The target was a phage tail assembly chaperone from Ktedonobacterales, and the binder was a 93-residue helical miniprotein.

Target sequence: MSWQIIHRVLGLALVDTTFWQALQNDPRTALREGGFQLTEKEQEAFCNLPRNNLSELSQQLLESLPAE

Starting binder sequence: SEEEEERKKLIERLRRRFRSFFKVFAELIEEGEIVINEKTSELIKEFIKIQGEDSERFIEEYEDKLTEEDIEELDEEFEEKKEKLIEKIKELQ

Co-folded model of the target and the binder:
């Protein structure tokens, strides 16, 4: 799994409110337009988790993806 | 095997540090404790990059038999660096 890419997505969401709002509204488009090359499974994780709160999203996302 | 289980625990422990990091920083920003600008966003992005690379390097070097004491020391160093980052950001605002 692309842990480094996931970390960069969450890092951008922390510091870029426009990107965070785009990720909340349409995660697949936001990830594609941001140039993040994630697998389909990783993109589904963003779509299937609550996105109202970045703290909660980051916690749940990093718990749900394989450590490897 | 027990060795494979210990490796998986090490990997999860090293990566869990980032889960705590993102939770803490998201809350600090939301509460207004730290303010994001060009300088602070670069500091945060640089920290994530460097610490992520360091974590991957330690996972690759697991065959060098890191002890539980080594892992505890690495966790303390990460927390210290995180606190220093927060202090530096607050100084800039």

The site was largely helical. On the target, L10, L14, V15, L54 and L62 offered a nonpolar surface, accompanied by W3, Q4, H7, S55, Q59 and E63, with a loop at the C-terminus. The binder approached it mainly through its first two helices. All structures and effects on binding described here were computed predictions, and none was measured. Each mutant was made from, and compared with, the best design so far, and substitutions always refer to the binder.

The first mutant combined S41->W and G52->T in helix 2, where S41 lay against target V15 and the G52 backbone hydrogen-bonded to target Q4. It scored far below the starting design. No reliable pose emerged. Tryptophan may have been too bulky beside V15, but the two changes were not separated.

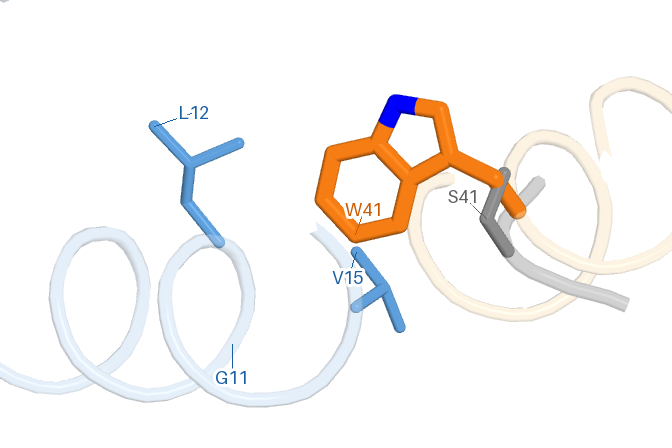
S41->W near target G11, L12 and V15, with the old side chain gray, the new one orange and target residues blue. Throughout, dashed lines are the polar contacts of just the one model drawn; only those that persist from model to model count as bonds in the text.

F22->K and K23->N altered helix 1. F22 contacted target H7, L10, L14, S58 and L62, whereas K23 only grazed target S55, S58 and Q59. Predicted binding was far weaker, and the binder could not be placed with confidence. Burying a charge among leucines would be costly, although the asparagine may also have contributed.

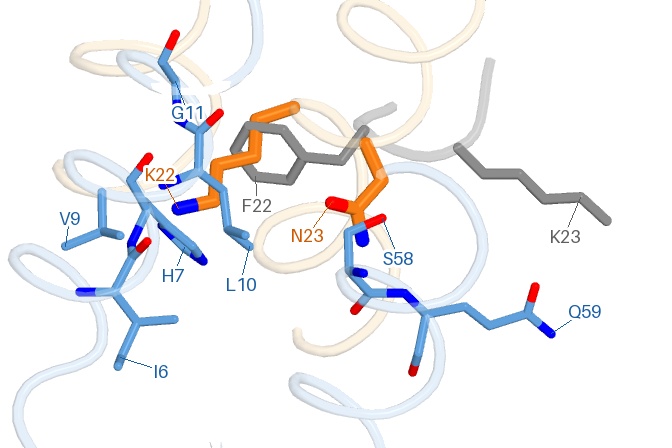
F22->K and K23->N, overlaid on the earlier pose, near target H7, L10, S58 and Q59.

I29->A shortened a helix 1 side chain that rested on target L14. This mutant underperformed greatly in silico and had no dependable pose. Alanine probably left a gap in the nonpolar packing around that leucine.

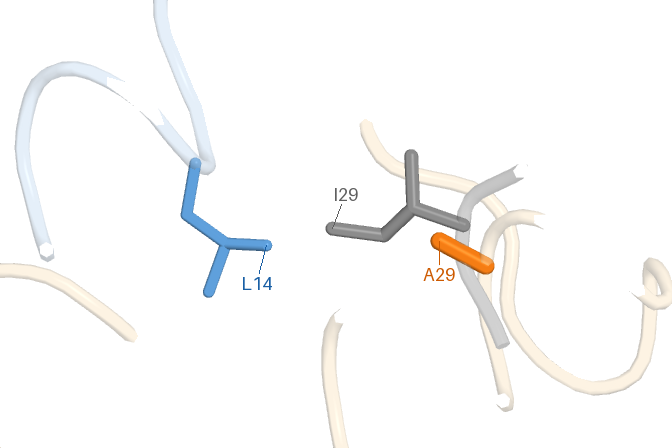
I29->A beside target L14.

K45->L and E53->D came together in helix 2, where K45 touched target V15 and E53 brushed target Q4. The mutant scored above the starting design, and both substitutions were kept. L45 covered target G11 as well as V15, while D53 formed a hydrogen bond to target Q4 and a salt bridge with target R8. Either the nonpolar cover or the polar pairing could have accounted for the gain.

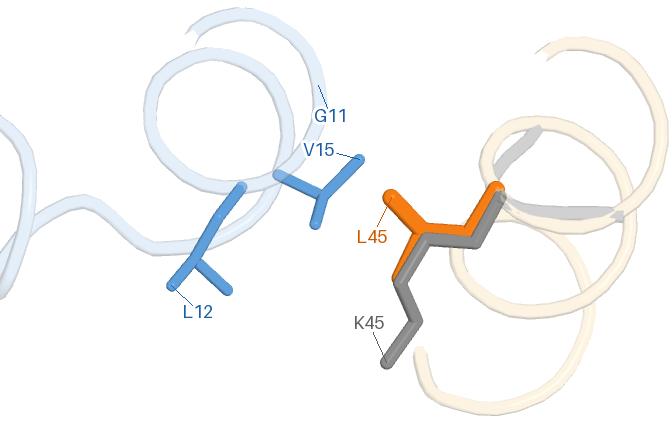
K45->L near target G11, L12 and V15.

The next mutant carried R15->K, R16->K and D53->P. Both arginines lay on target W3, R16 also hydrogen-bonded to the target backbone at L62 and L65, and D53 engaged target Q4 and R8. It fell far below the best design so far, without a credible pose. Lysine keeps the charge but lacks arginine's flat, multiply hydrogen-bonding end, and proline could have disrupted helix 2.

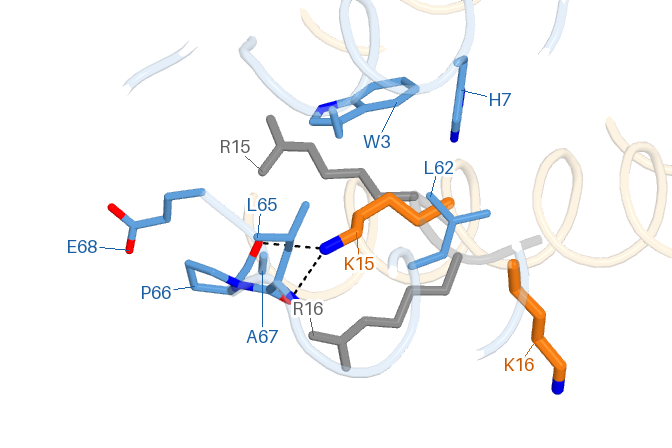
R15->K and R16->K near target W3, L62 and L65.

F22->M, A26->E and I44->F changed three nonpolar positions. F22 sat among target H7, L10, S58 and L62, A26 faced target S55, and I44 met target V15. Modelled binding weakened greatly, and the pose was uncertain. A lost ring, a charge in a tight space and added bulk were all plausible causes.

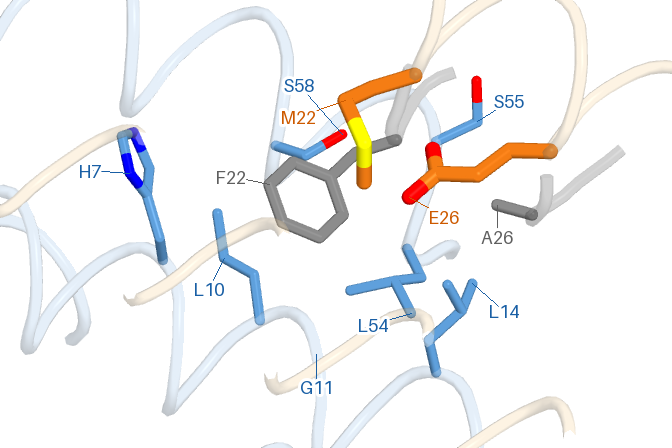
F22->M and A26->E, overlaid on the earlier pose, near target L10, L14, S55 and S58.

F18->S, F25->M and D53->L replaced the partners of target H7, of L14, and of Q4 and R8, respectively. The combination scored much lower. S18 hydrogen-bonded to H7, M25 still reached L14, and L53 leaned on Q4 without the aspartate's polar bonds. The new hydrogen bond apparently did not offset the loss of two rings and a salt bridge.

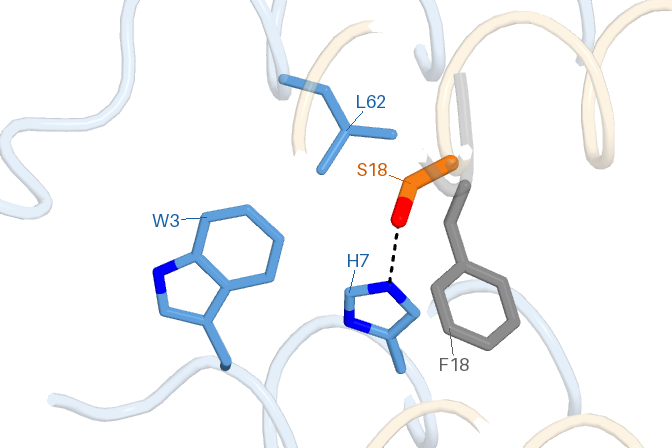
F18->S near target W3, H7 and L62.

K23->L changed a single residue that lay against target Q59. Predicted binding was much weaker. Leucine scarcely reached target S55 and Q59, and binder R19 lost its salt bridge with target E63, although new backbone hydrogen bonds appeared elsewhere. This polar edge may have suited lysine's charged tip better than a hydrocarbon.

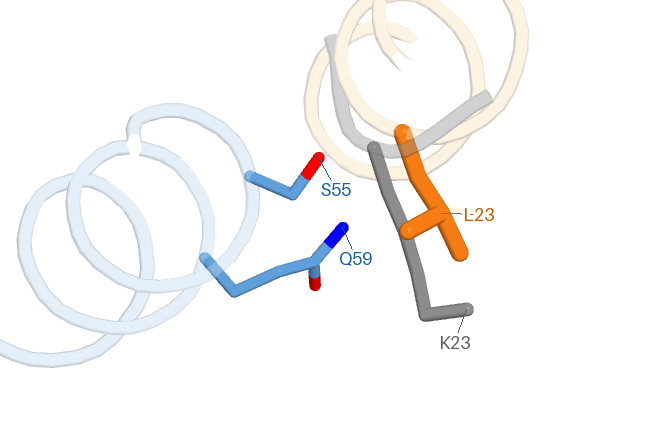
K23->L beside target S55 and Q59.

K23->Y, I48->Y and D53->L followed, at positions that touched target Q59, H7, and Q4 and R8, respectively. The mutant underperformed by a wide margin in silico and gave no trustworthy pose. The tyrosines may have crowded the interface, while leucine could not pair with R8.

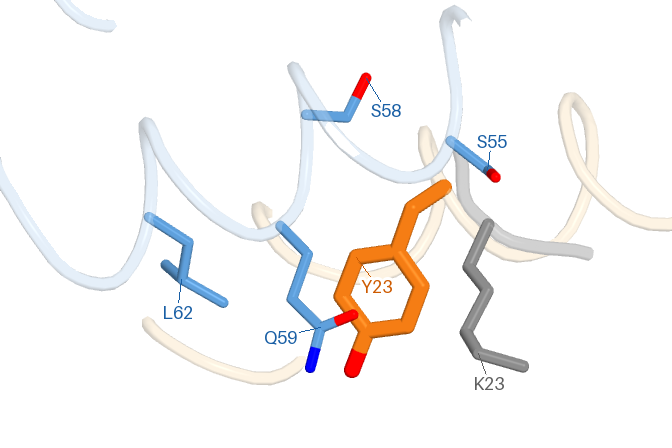
K23->Y near target S55, S58, Q59 and L62.

In helix 2, L45->V, I48->G and G52->Q altered the residue covering target G11 and V15, the one on target H7, and one barely reaching target Q4. This mutant scored far below the best design so far, and its placement was unresolved. The smaller residues probably removed packing, and glycine could also have loosened the helix.

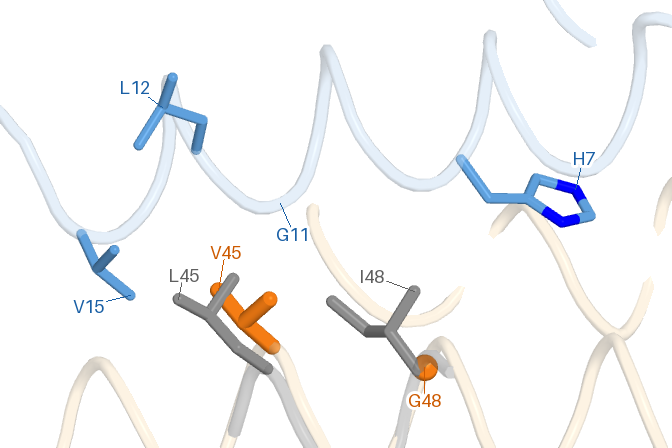
L45->V and I48->G, overlaid on the earlier pose, near target H7, G11 and V15.

R19->F, F25->Y and D53->Y introduced new aromatic side chains. R19 had contacted target Q59 and L62 and formed a salt bridge with E63, F25 lay on target L14, and D53 bound target Q4 and R8. Computed binding was far weaker. F19 settled against target W3, L10, S58 and L62, while binder F22 lost the latter two. Y25 retained L14, but Y53 hardly met Q4. Competition between the rings and the missing salt bridges may both have mattered.

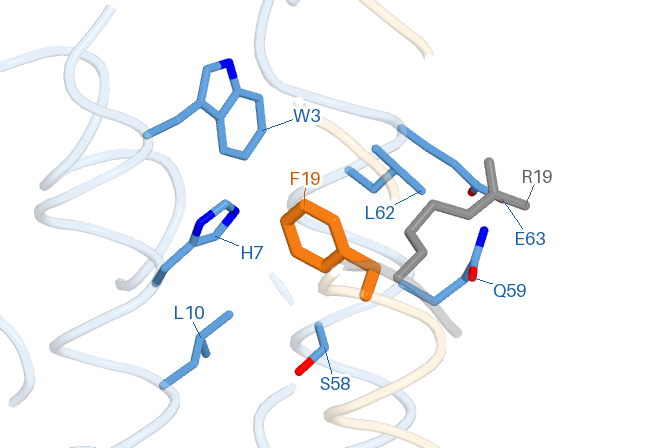
R19->F near target W3, L10, S58, L62 and E63.

L45->M exchanged the side chain over target G11 and V15 for a longer, unbranched one. It scored below the leucine version. Methionine kept both contacts and added target L12, so lost contact did not explain the result, though its greater flexibility might have.

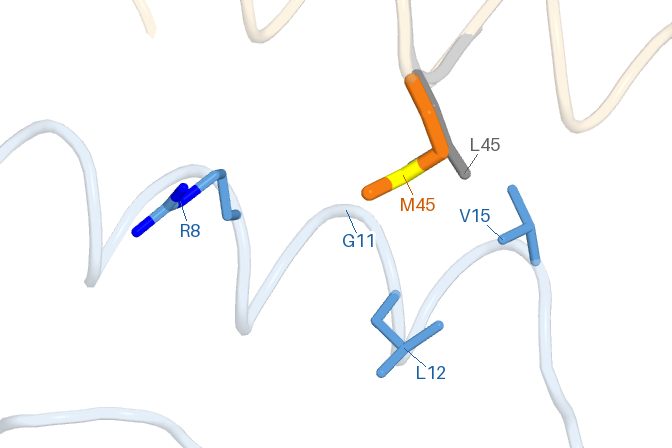
L45->M near target G11, L12 and V15.

R16->L, F18->L and I48->L were combined next. R16 had touched target W3 and the backbone at L62 and L65, while F18 and I48 both met target H7. The mutant underperformed markedly in silico. L18 and L48 still reached H7, and L18 added target L62, but L16 made no lasting contact. Losing the arginine's hydrogen bonds was one possible cause.

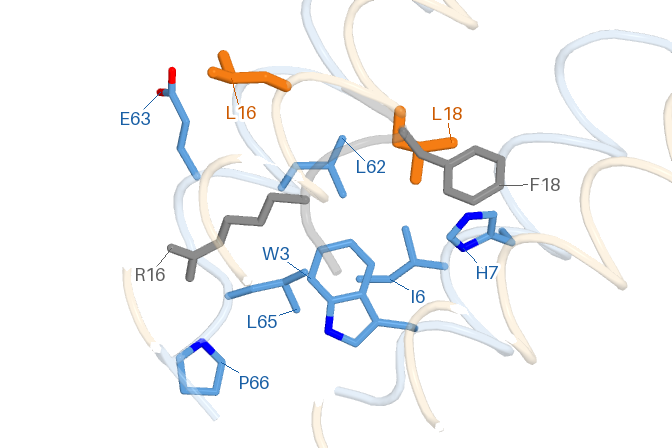
F18->L and R16->L near target W3, H7, L62 and L65.

K23->M again replaced the lysine beside target Q59. Predicted binding was far weaker. Methionine preserved that contact, leaving no clear structural explanation. Together with the leucine result, this suggested that the charged amino group mattered more than side-chain length.

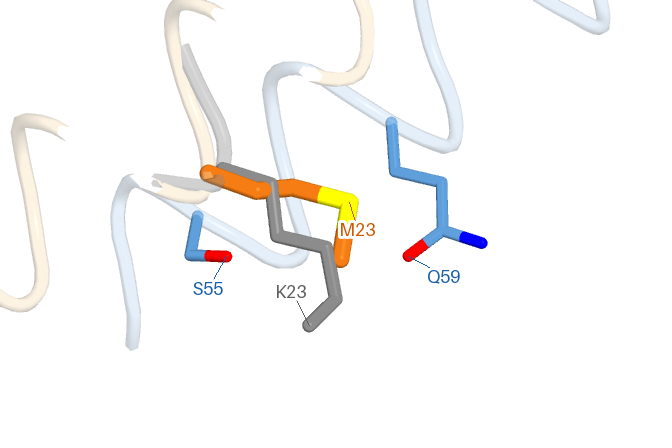
K23->M beside target S55 and Q59.

E12->R reversed the charge of a helix 1 residue that rested on target A67. The mutant scored far above the best design so far and replaced it. R12 lay on target L62 and hydrogen-bonded to the backbone of L62 and L65. Binder R7 gained a salt bridge with target E68 and binder K8 reached target A67, although binder R19 lost its bridge to target E63 and binder F22 left target H7. Arginine probably suited the exposed carbonyls at the end of the target helix and the acidic tail beyond it, which glutamate would tend to repel.

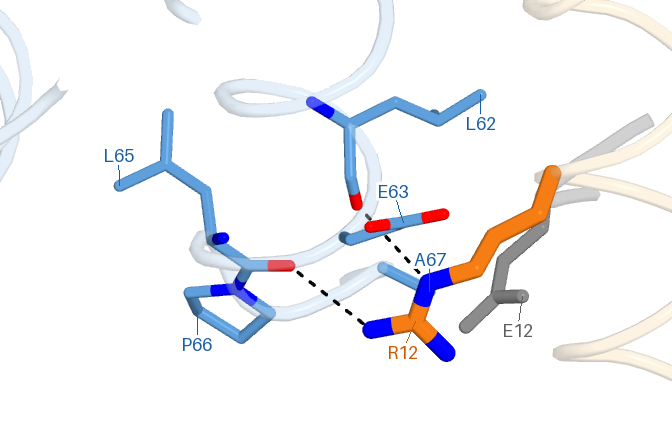
E12->R, with the old binder overlaid on the new pose, near target L62, L65 and A67.

I36->V, G52->T and L74->K spanned a loop and two helices. I36 touched target V15, G52 skimmed target Q4 and H7, and L74 in helix 3 had no consistent target contact. The mutant outperformed its parent in silico, and all three substitutions were carried forward. V36 kept V15 and K74 stayed clear of the target, while T52 packed against Q4 and H7 and hydrogen-bonded to H7. Target R8 lost its salt bridge with binder D53, but also its close approach to the like-charged binder K49. Threonine offered a plausible, though unisolated, explanation, and its tolerance here cast suspicion on W41 in the first mutant.

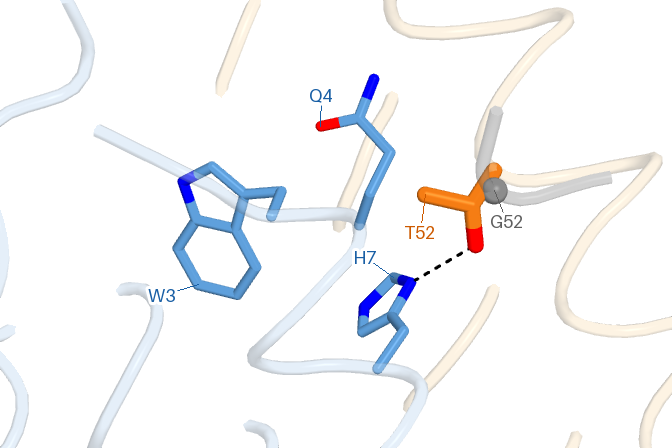
G52->T near target W3, Q4 and H7.

R12->Y replaced the arginine that packed against target L62 and A67 and bonded to the backbone at L62 and L65. Predicted binding was weaker. Tyrosine found no steady contact, suggesting that size could not substitute for arginine's charge and hydrogen-bond donors.

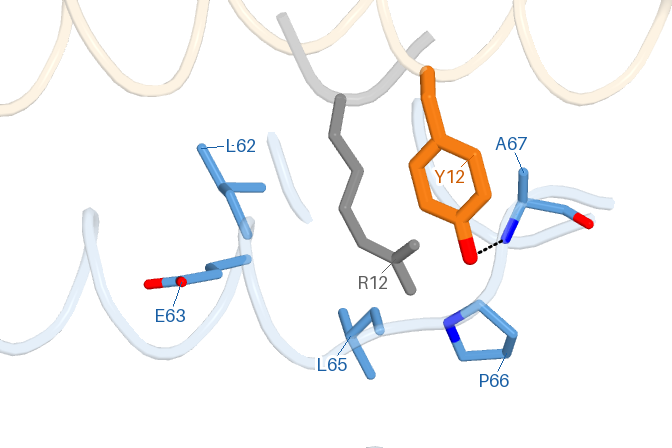
R12->Y near target L62, L65 and A67.

F18->L, F25->W and L45->F resized the side chains on target H7, on L14, and on G11 and V15, respectively. The mutant scored far lower and yielded no convincing pose. All three remained hydrophobic, so shape was the likelier problem.

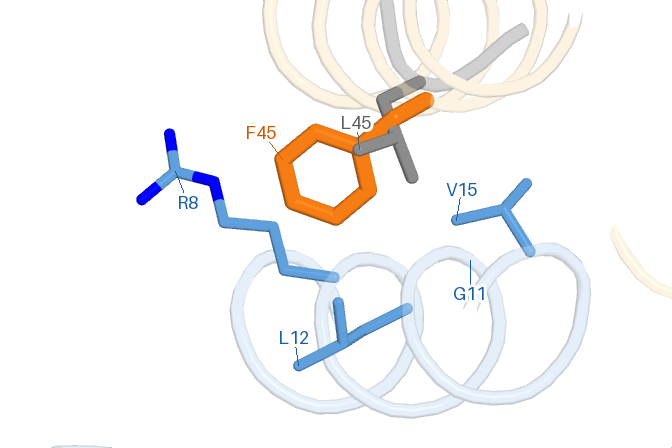
L45->F near target G11, L12 and V15.

R12->Y, R15->K and F22->K altered helix 1. R12 held the target backbone at L62 and L65, R15 touched target W3 and L62 and bonded to the A67 backbone, and F22 contacted target L10, L14, L54, S55 and S58. The mutant underperformed greatly in silico, with no secure pose. The drop exceeded that for R12->Y alone, implicating one or both lysines.

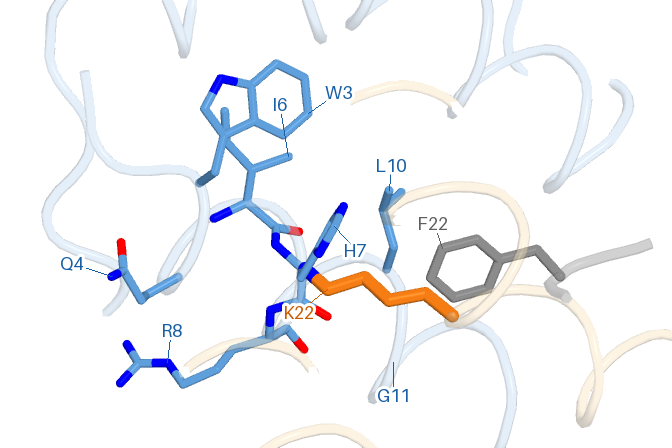
F22->K, overlaid on the earlier pose, near target H7, L10 and G11.

The best design overall carried E12->R, I36->V, K45->L, G52->T, E53->D and L74->K. It scored far above the start, and its interface was predicted with confidence.

Final binder sequence: SEEEEERKKLIRRLRRRFRSFFKVFAELIEEGEIVVNEKTSELILEFIKIQTDDSERFIEEYEDKLTEEDIEEKDEEFEEKKEKLIEKIKELQ

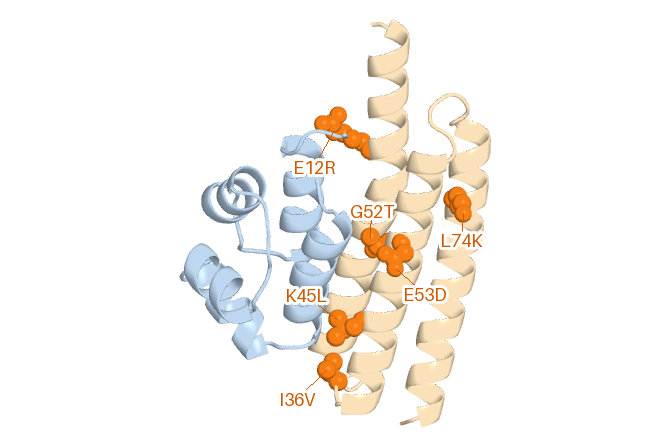
The final complex, with the target pale blue, the binder pale orange and side chains differing from the start shown as orange spheres.

For this target, the predictions favored a fitted nonpolar center with polar edges. Binder F22, F25 and I29 covered the patch around target L14, while V36, S41, I44 and L45 surrounded target V15. Single substitutions supported isoleucine over alanine at position 29 and leucine over methionine at 45. Binder F18 and I48 met target H7, as did T52, which added a hydrogen bond, though evidence for these came from combined changes. The clearest preference was for arginine at position 12, donating hydrogen bonds to the target backbone near the acidic tail, alongside binder R7 and R15. The predictions also favored keeping lysine at 23. They argued against glutamate or tyrosine at 12, leucine or methionine at 23 and, more tentatively, charges in the nonpolar center, larger rings around target V15, and proline or new glycine in helix 2.